The starting design was a 126-residue nanobody that sat against a helix, a loop and a strand of its target, a DUF493 domain-containing protein from Flavobacteriales.

Target sequence: MKKSSLKDFEKLRNDLEKYQEWPSDYIFKFIIDNNHNKKEELLSKFDLTLCRLSTKESSNKKYVSITLIKHMIGPKEVIDKYLEVSKIDGIISL

Starting nanobody: QVQLVESGGGSVQAGGSLRLSCAASGNISNIVLVGWFRQAPGKEREGVAALYTLINKAYYADSVKGRFTVSLDNAKNTVYLQMNSLKPEDTALYYCAAAKETTRLNVLDPRGYEYWGQGTQVTVSA

Numbering is sequential along each chain, not by an antibody scheme. In the binder's CDR2, L54 and I55 lay against the target helix, while Y52 and Y59 met the loop. CDR1 reached the strand through N30 and V32, and CDR3 ran along strand and loop through E101, T102 and L105.

All structures and binding outcomes here were computed, not measured. Each mutant was made from, and compared with, the template, meaning the best design so far.

## Mutant 1: K100G

Binder K100, in CDR3, only grazed target L53 and S54. With glycine there, the modelled interface deteriorated sharply. No reliable pose emerged, and such light contacts do not explain why. Glycine may have loosened the loop.

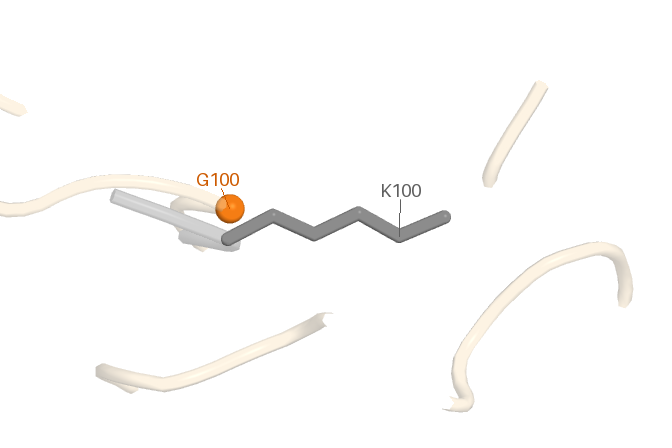
K100G, with the old side chain gray and the new orange; target residues, blue in other close-ups, are too distant to appear. Here and below, any dashes link polar atoms that lie close in one sampled model; a bond that most other predictions lack is treated as absent in the text.

## Mutant 2: K100W

The same lightly engaged lysine became tryptophan. This mutant was far inferior by the score and could not be placed with confidence. Since both tiny and bulky replacements failed, lysine may have supported the shape of CDR3.

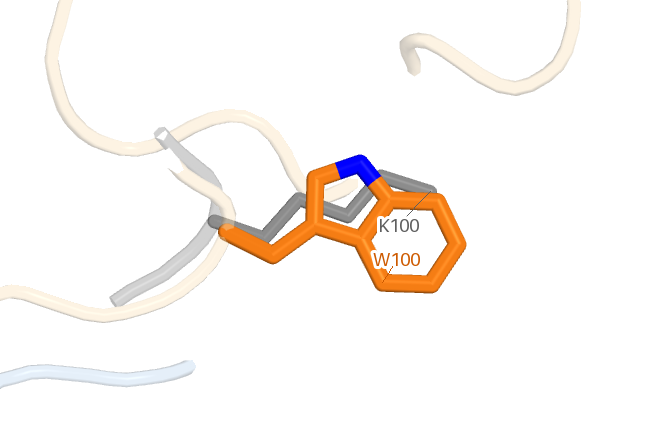
K100W, with no target residue near enough to draw.

## Mutant 3: L54I

Binder L54 rested against K39 and L43 of the target helix. Its isomer isoleucine improved the modelled interface, and this mutant became the template. The partners stayed the same, so branching nearer the backbone probably fitted that surface better.

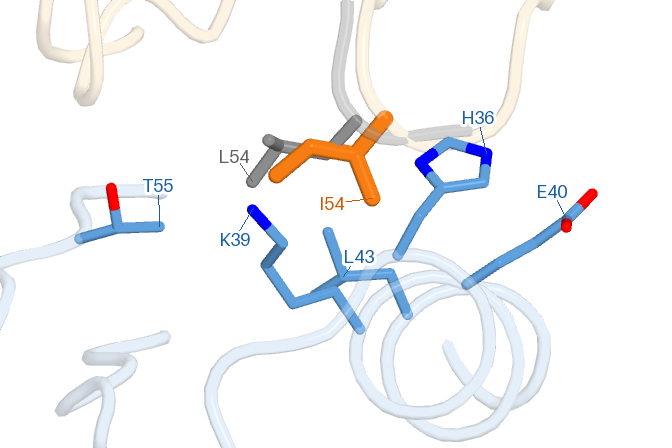
L54I beside target K39, E40 and L43.

## Mutant 4: Y52E and T102D

Binder Y52 lay against target L48 and hydrogen-bonded to its backbone, while T102 bonded to the backbone of target C51 and L53. With both made acidic, the design was predicted to bind much more weakly. It had no dependable pose. Burying charge at either site could have been costly.

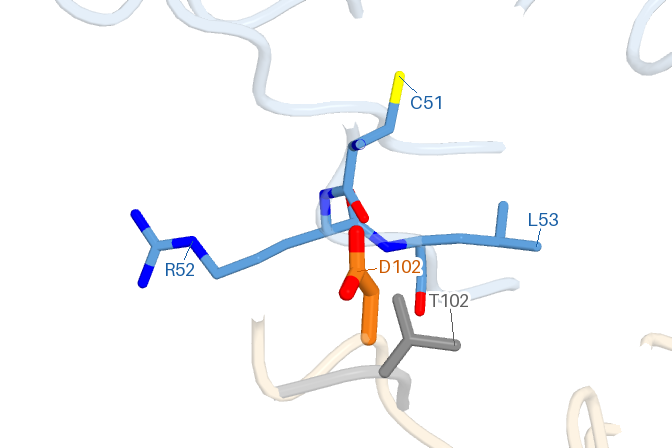
T102D laid onto the template's pose, near target C51, R52 and L53.

## Mutant 5: R104L and N106S

Neither R104 nor N106 of the binder's CDR3 held a steady contact. The double mutant was superior by the score, and both mutations were carried forward.

L104 now lay against target L50, C51 and R52, while S106 remained unengaged. Binder N30 moved its hydrogen bond from target T55 to the E57 backbone, and V32 met target S54 and T55. Binder Y52 lost its hydrogen bond, and Y59 left target T49. Leucine's new nonpolar contact is a plausible cause of the gain, though it was not tested alone.

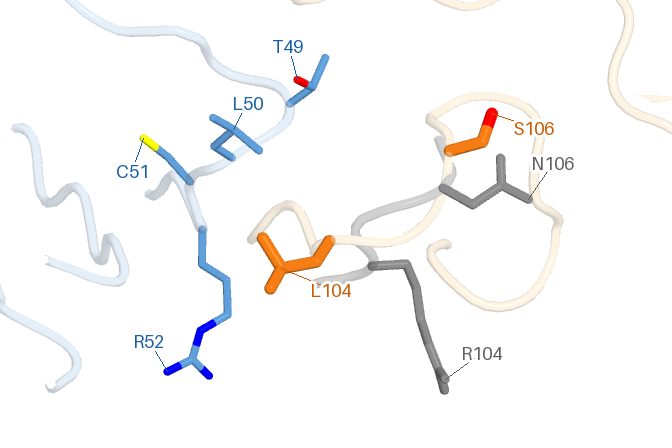
R104L and N106S, with target L50, C51 and R52.

## Mutant 6: I54V and N56L

Binder I54 touched target K39, L43, T55 and I66, whereas N56 had no lasting partner. The mutations left predicted binding about the same, and the template stayed. V54 kept K39 and L43, and L56 found no steady contact. Valine, branched like isoleucine, appeared to be an adequate substitute.

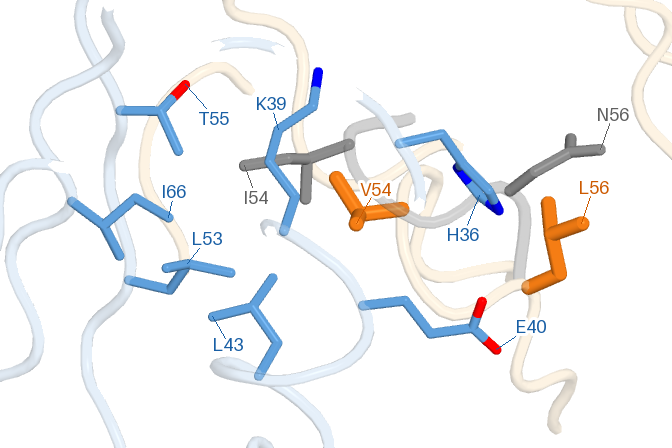
I54V and N56L, with target K39, L43, T55 and I66.

## Mutant 7: V32T and T102N

Binder V32 leaned on target S54 and T55, and T102 hydrogen-bonded to the backbone at target C51 and L53. The modelled interface deteriorated severely, leaving no trustworthy pose. Asparagine may have lacked threonine's bonding geometry, but added polarity at position 32 could also have mattered.

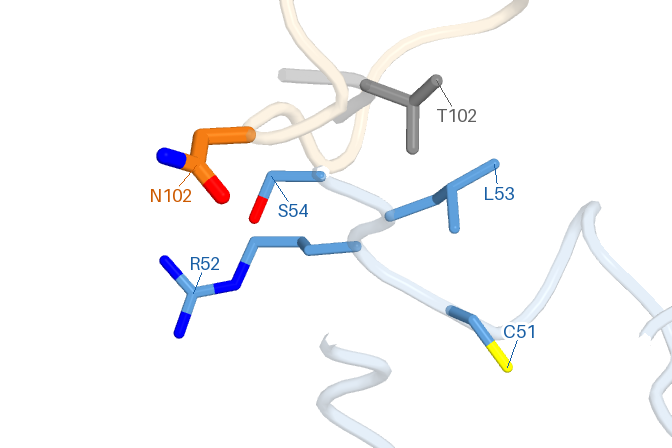
T102N superimposed on the template's pose, beside target C51 through S54.

## Mutant 8: N30Y and E101Q

Binder N30 hydrogen-bonded to the target's E57 backbone, and E101 rested on target S54. Much weaker binding was predicted for this pair. Y30 lay against K56 and E57 without the hydrogen bond, and Q101 only brushed L53 and S54. Binder V32 also lost its strand contacts, suggesting a generally looser hold on the strand.

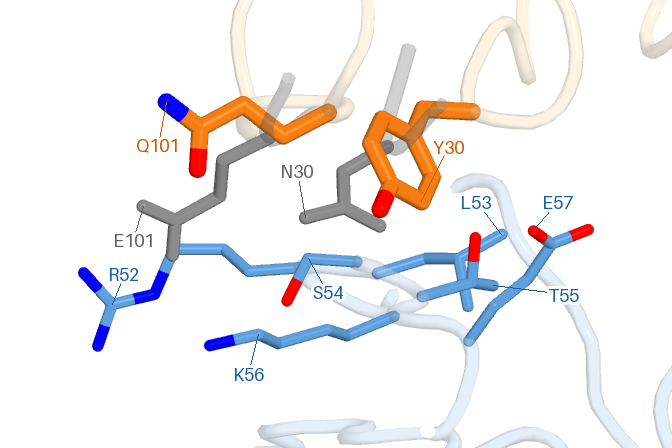
N30Y and E101Q along target R52 through E57.

## Mutant 9: I54H and T103D

Binder I54 sat among target K39, L43, T55 and I66, while T103 skimmed target C51 and R52. By the score, the mutant was greatly inferior. Its placement was uncertain. A polar ring may have suited the helix site poorly, or aspartate may have disturbed CDR3.

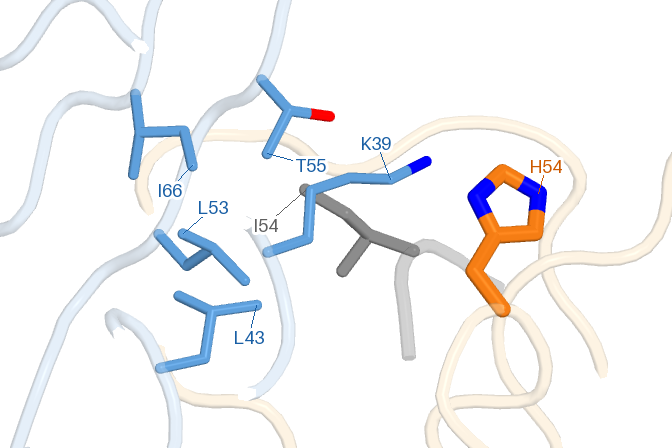
I54H among target K39, L43, L53, T55 and I66.

## Mutant 10: N30Q

This mutation lengthened the binder amide that bonded to the target's E57 backbone. The modelled interface was essentially level with the template's, so the mutation was not kept. Q30 made only glancing contact with target T55 and K56, which suggests that this hydrogen bond was dispensable.

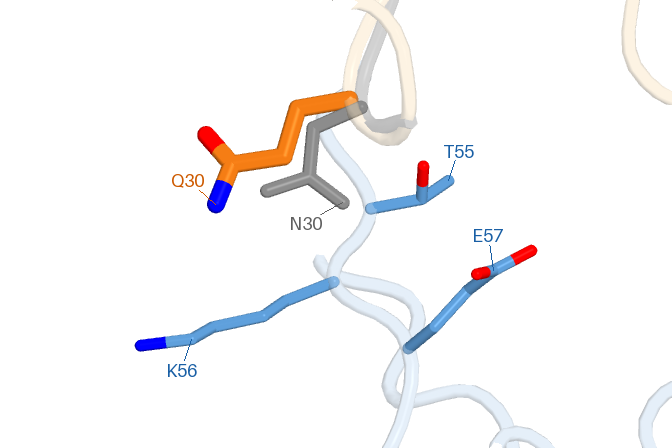
N30Q near target T55, K56 and E57.

## Mutant 11: Y52N

Binder Y52 lay against L48 in the target loop. With asparagine, the nanobody was predicted to bind more weakly. N52 scarcely reached target L48 and L53, and was probably too small to replace the ring's surface.

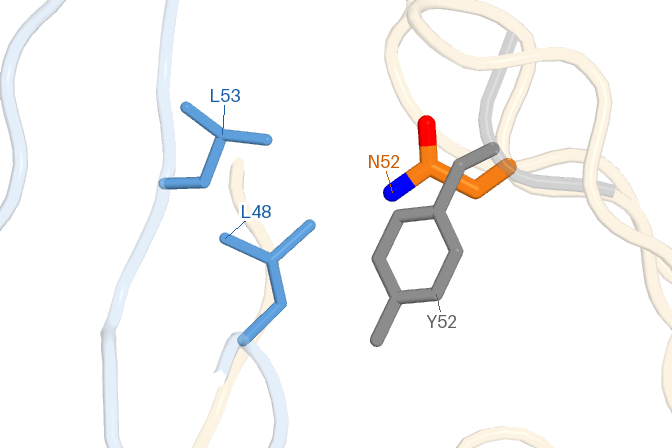
Y52N with target L48 and L53.

## Mutant 12: I55T

Binder I55 contacted E40 and L43 on the target helix. The modelled interface improved with threonine, giving a new template.

Binder T55 kept only L43, while its neighbor I54 took up target E40. Binder Y52 regained its bond to the target L48 backbone, N30 switched back from target E57 to target T55, and V32 left target S54 and T55. A smaller, more polar residue may have sat more comfortably near acidic E40 and let CDR2 settle.

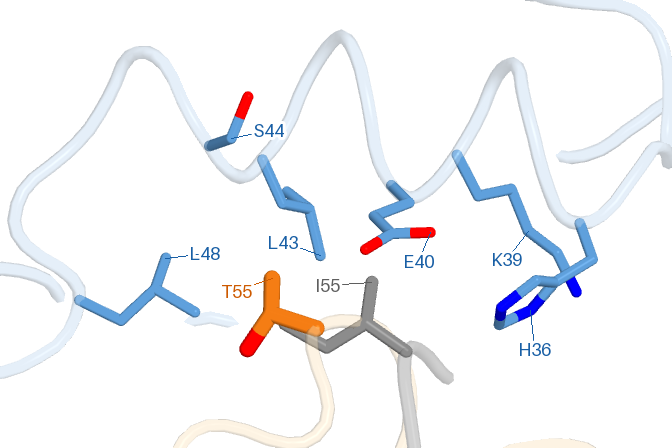
I55T facing target E40, L43, S44 and L48.

## Mutant 13: I54L

Binder I54, now touching target K39, E40 and L43, was returned to leucine. The reversion proved inferior by the score. L54 kept K39 and L43 but lost E40, again suggesting that shape mattered here as well as hydrophobicity.

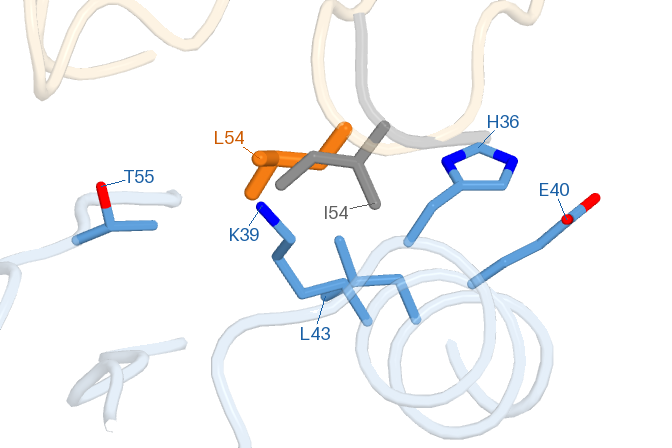
I54L beside target K39, E40 and L43.

## Mutant 14: N30Y

In this template, binder N30 both touched and hydrogen-bonded to target T55. Tyrosine weakened predicted binding. The ring only skimmed target T55, K56 and E57, and was perhaps too bulky for a site that had tolerated glutamine. The larger loss in mutant 8 hints that E101Q also did harm, although the templates differed.

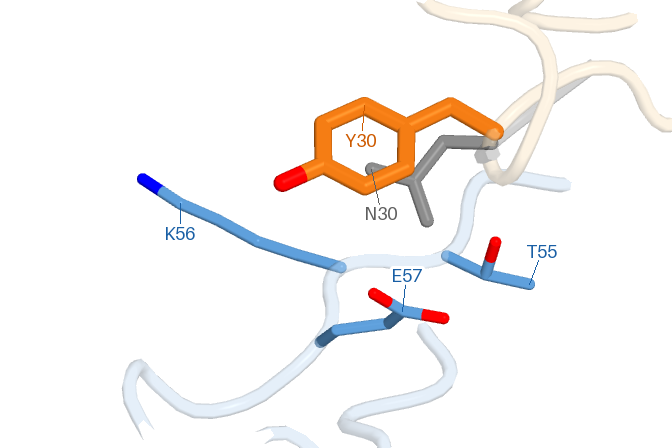
N30Y near target T55, K56 and E57.

## Mutant 15: I54Q and T102N

Binder I54 covered target K39, E40 and L43, and T102 bonded to the backbone of target C51 and L53. Installing amides at both made the modelled interface deteriorate drastically. No convincing pose remained. Either mutation could have been responsible, though T102N had also featured in an earlier large loss.

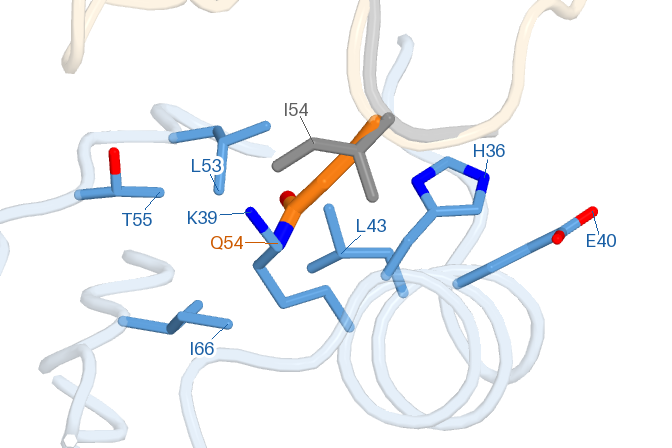
I54Q laid onto the template's pose, among target K39, E40, L43 and I66.

## Mutant 16: I54V and T102V

The same binder residues, one on the helix and one bonded to the target backbone, both became valine. The result was far inferior by the score.

V54 retained its helix partners. V102 touched target L53 and kept the backbone-to-backbone bond with it, but lost the side-chain bonds to C51 and L53. Contacts from binder N30, Y52 and E101 were also lost. Because I54V had been tolerated in mutant 6, the missing threonine hydroxyl is the likelier cause, though it was not isolated.

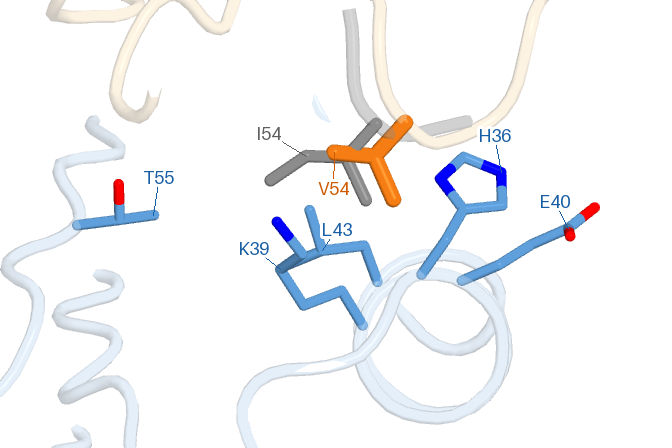
I54V against target K39, E40 and L43.

## Mutant 17: N30P and L104D

Binder N30 bonded to target T55, and L104 lay across target L50, C51 and R52. This mutant was predicted to bind far more weakly. P30 hardly touched T55, and D104 kept only R52. Lost nonpolar contact and proline's constraint on CDR1 may both have contributed.

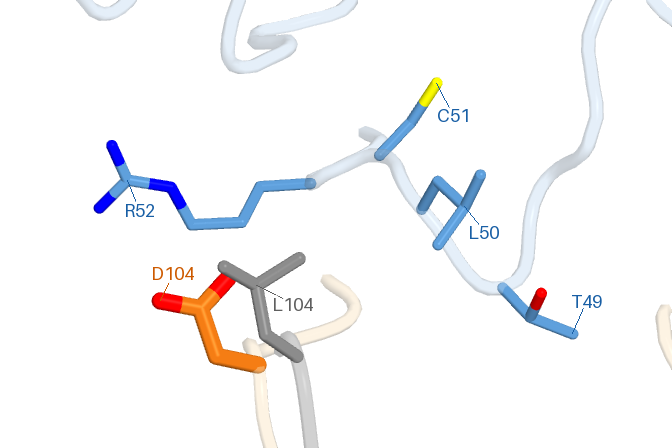
L104D beside target L50, C51 and R52.

## Mutant 18: I54F and T55V

Binder I54 met target K39, E40 and L43, and binder T55 shared L43. With both replaced, the modelled interface deteriorated markedly. F54 kept K39 and L43, while V55 touched E40 and L43. These similar contacts do not explain so large a loss, though the ring may have crowded the helix, or the hydroxyl at position 55 may have been missed.

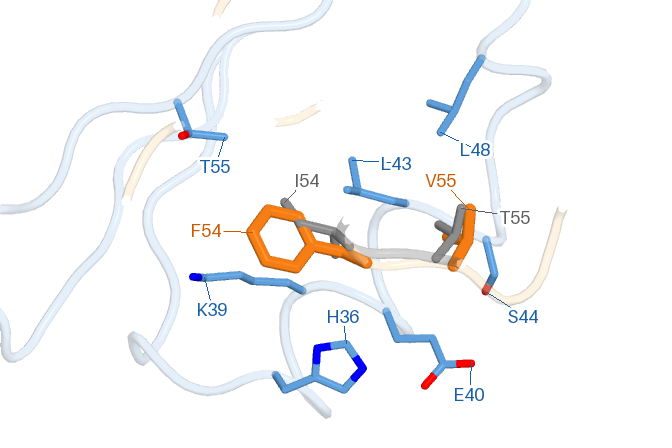
I54F and T55V facing target K39, E40 and L43.

## The final design and what the target favors

Mutant 12 was the best overall. It carried L54I, I55T, R104L and N106S, had a confidently modelled interface, and was predicted to bind far more tightly than the starting design.

Final sequence: QVQLVESGGGSVQAGGSLRLSCAASGNISNIVLVGWFRQAPGKEREGVAALYTITNKAYYADSVKGRFTVSLDNAKNTVYLQMNSLKPEDTALYYCAAAKETTLLSVLDPRGYEYWGQGTQVTVSA

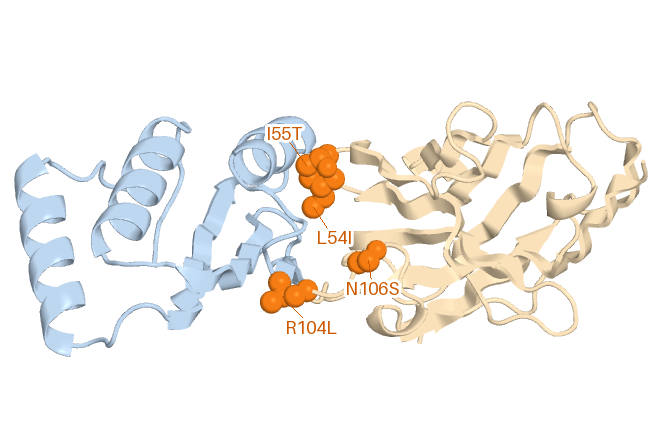
The final complex, with the target pale blue, the binder pale orange and side chains that differ from the start as orange spheres.

Against the target helix at K39, E40 and L43, the predictions favor a compact, β-branched hydrophobe at binder position 54: isoleucine over leucine, with valine apparently tolerated. Beside it, at position 55, they prefer threonine to isoleucine. On the target loop, they favor the ring of binder Y52 against L48, and binder L104, introduced together with S106, across L50 to R52.

Along the strand, they favor binder T102, whose hydroxyl bonded to the target backbone at C51 and L53, and an amide at binder position 30. Binder K100 is worth keeping despite its sparse contacts.

The predictions disfavor a large ring at binder position 30 and a short polar residue at 52. On the less direct evidence of double mutants, they also argue against replacing T102, placing polar or aromatic residues at 54, or adding acidic side chains at 52 and 102 to 104.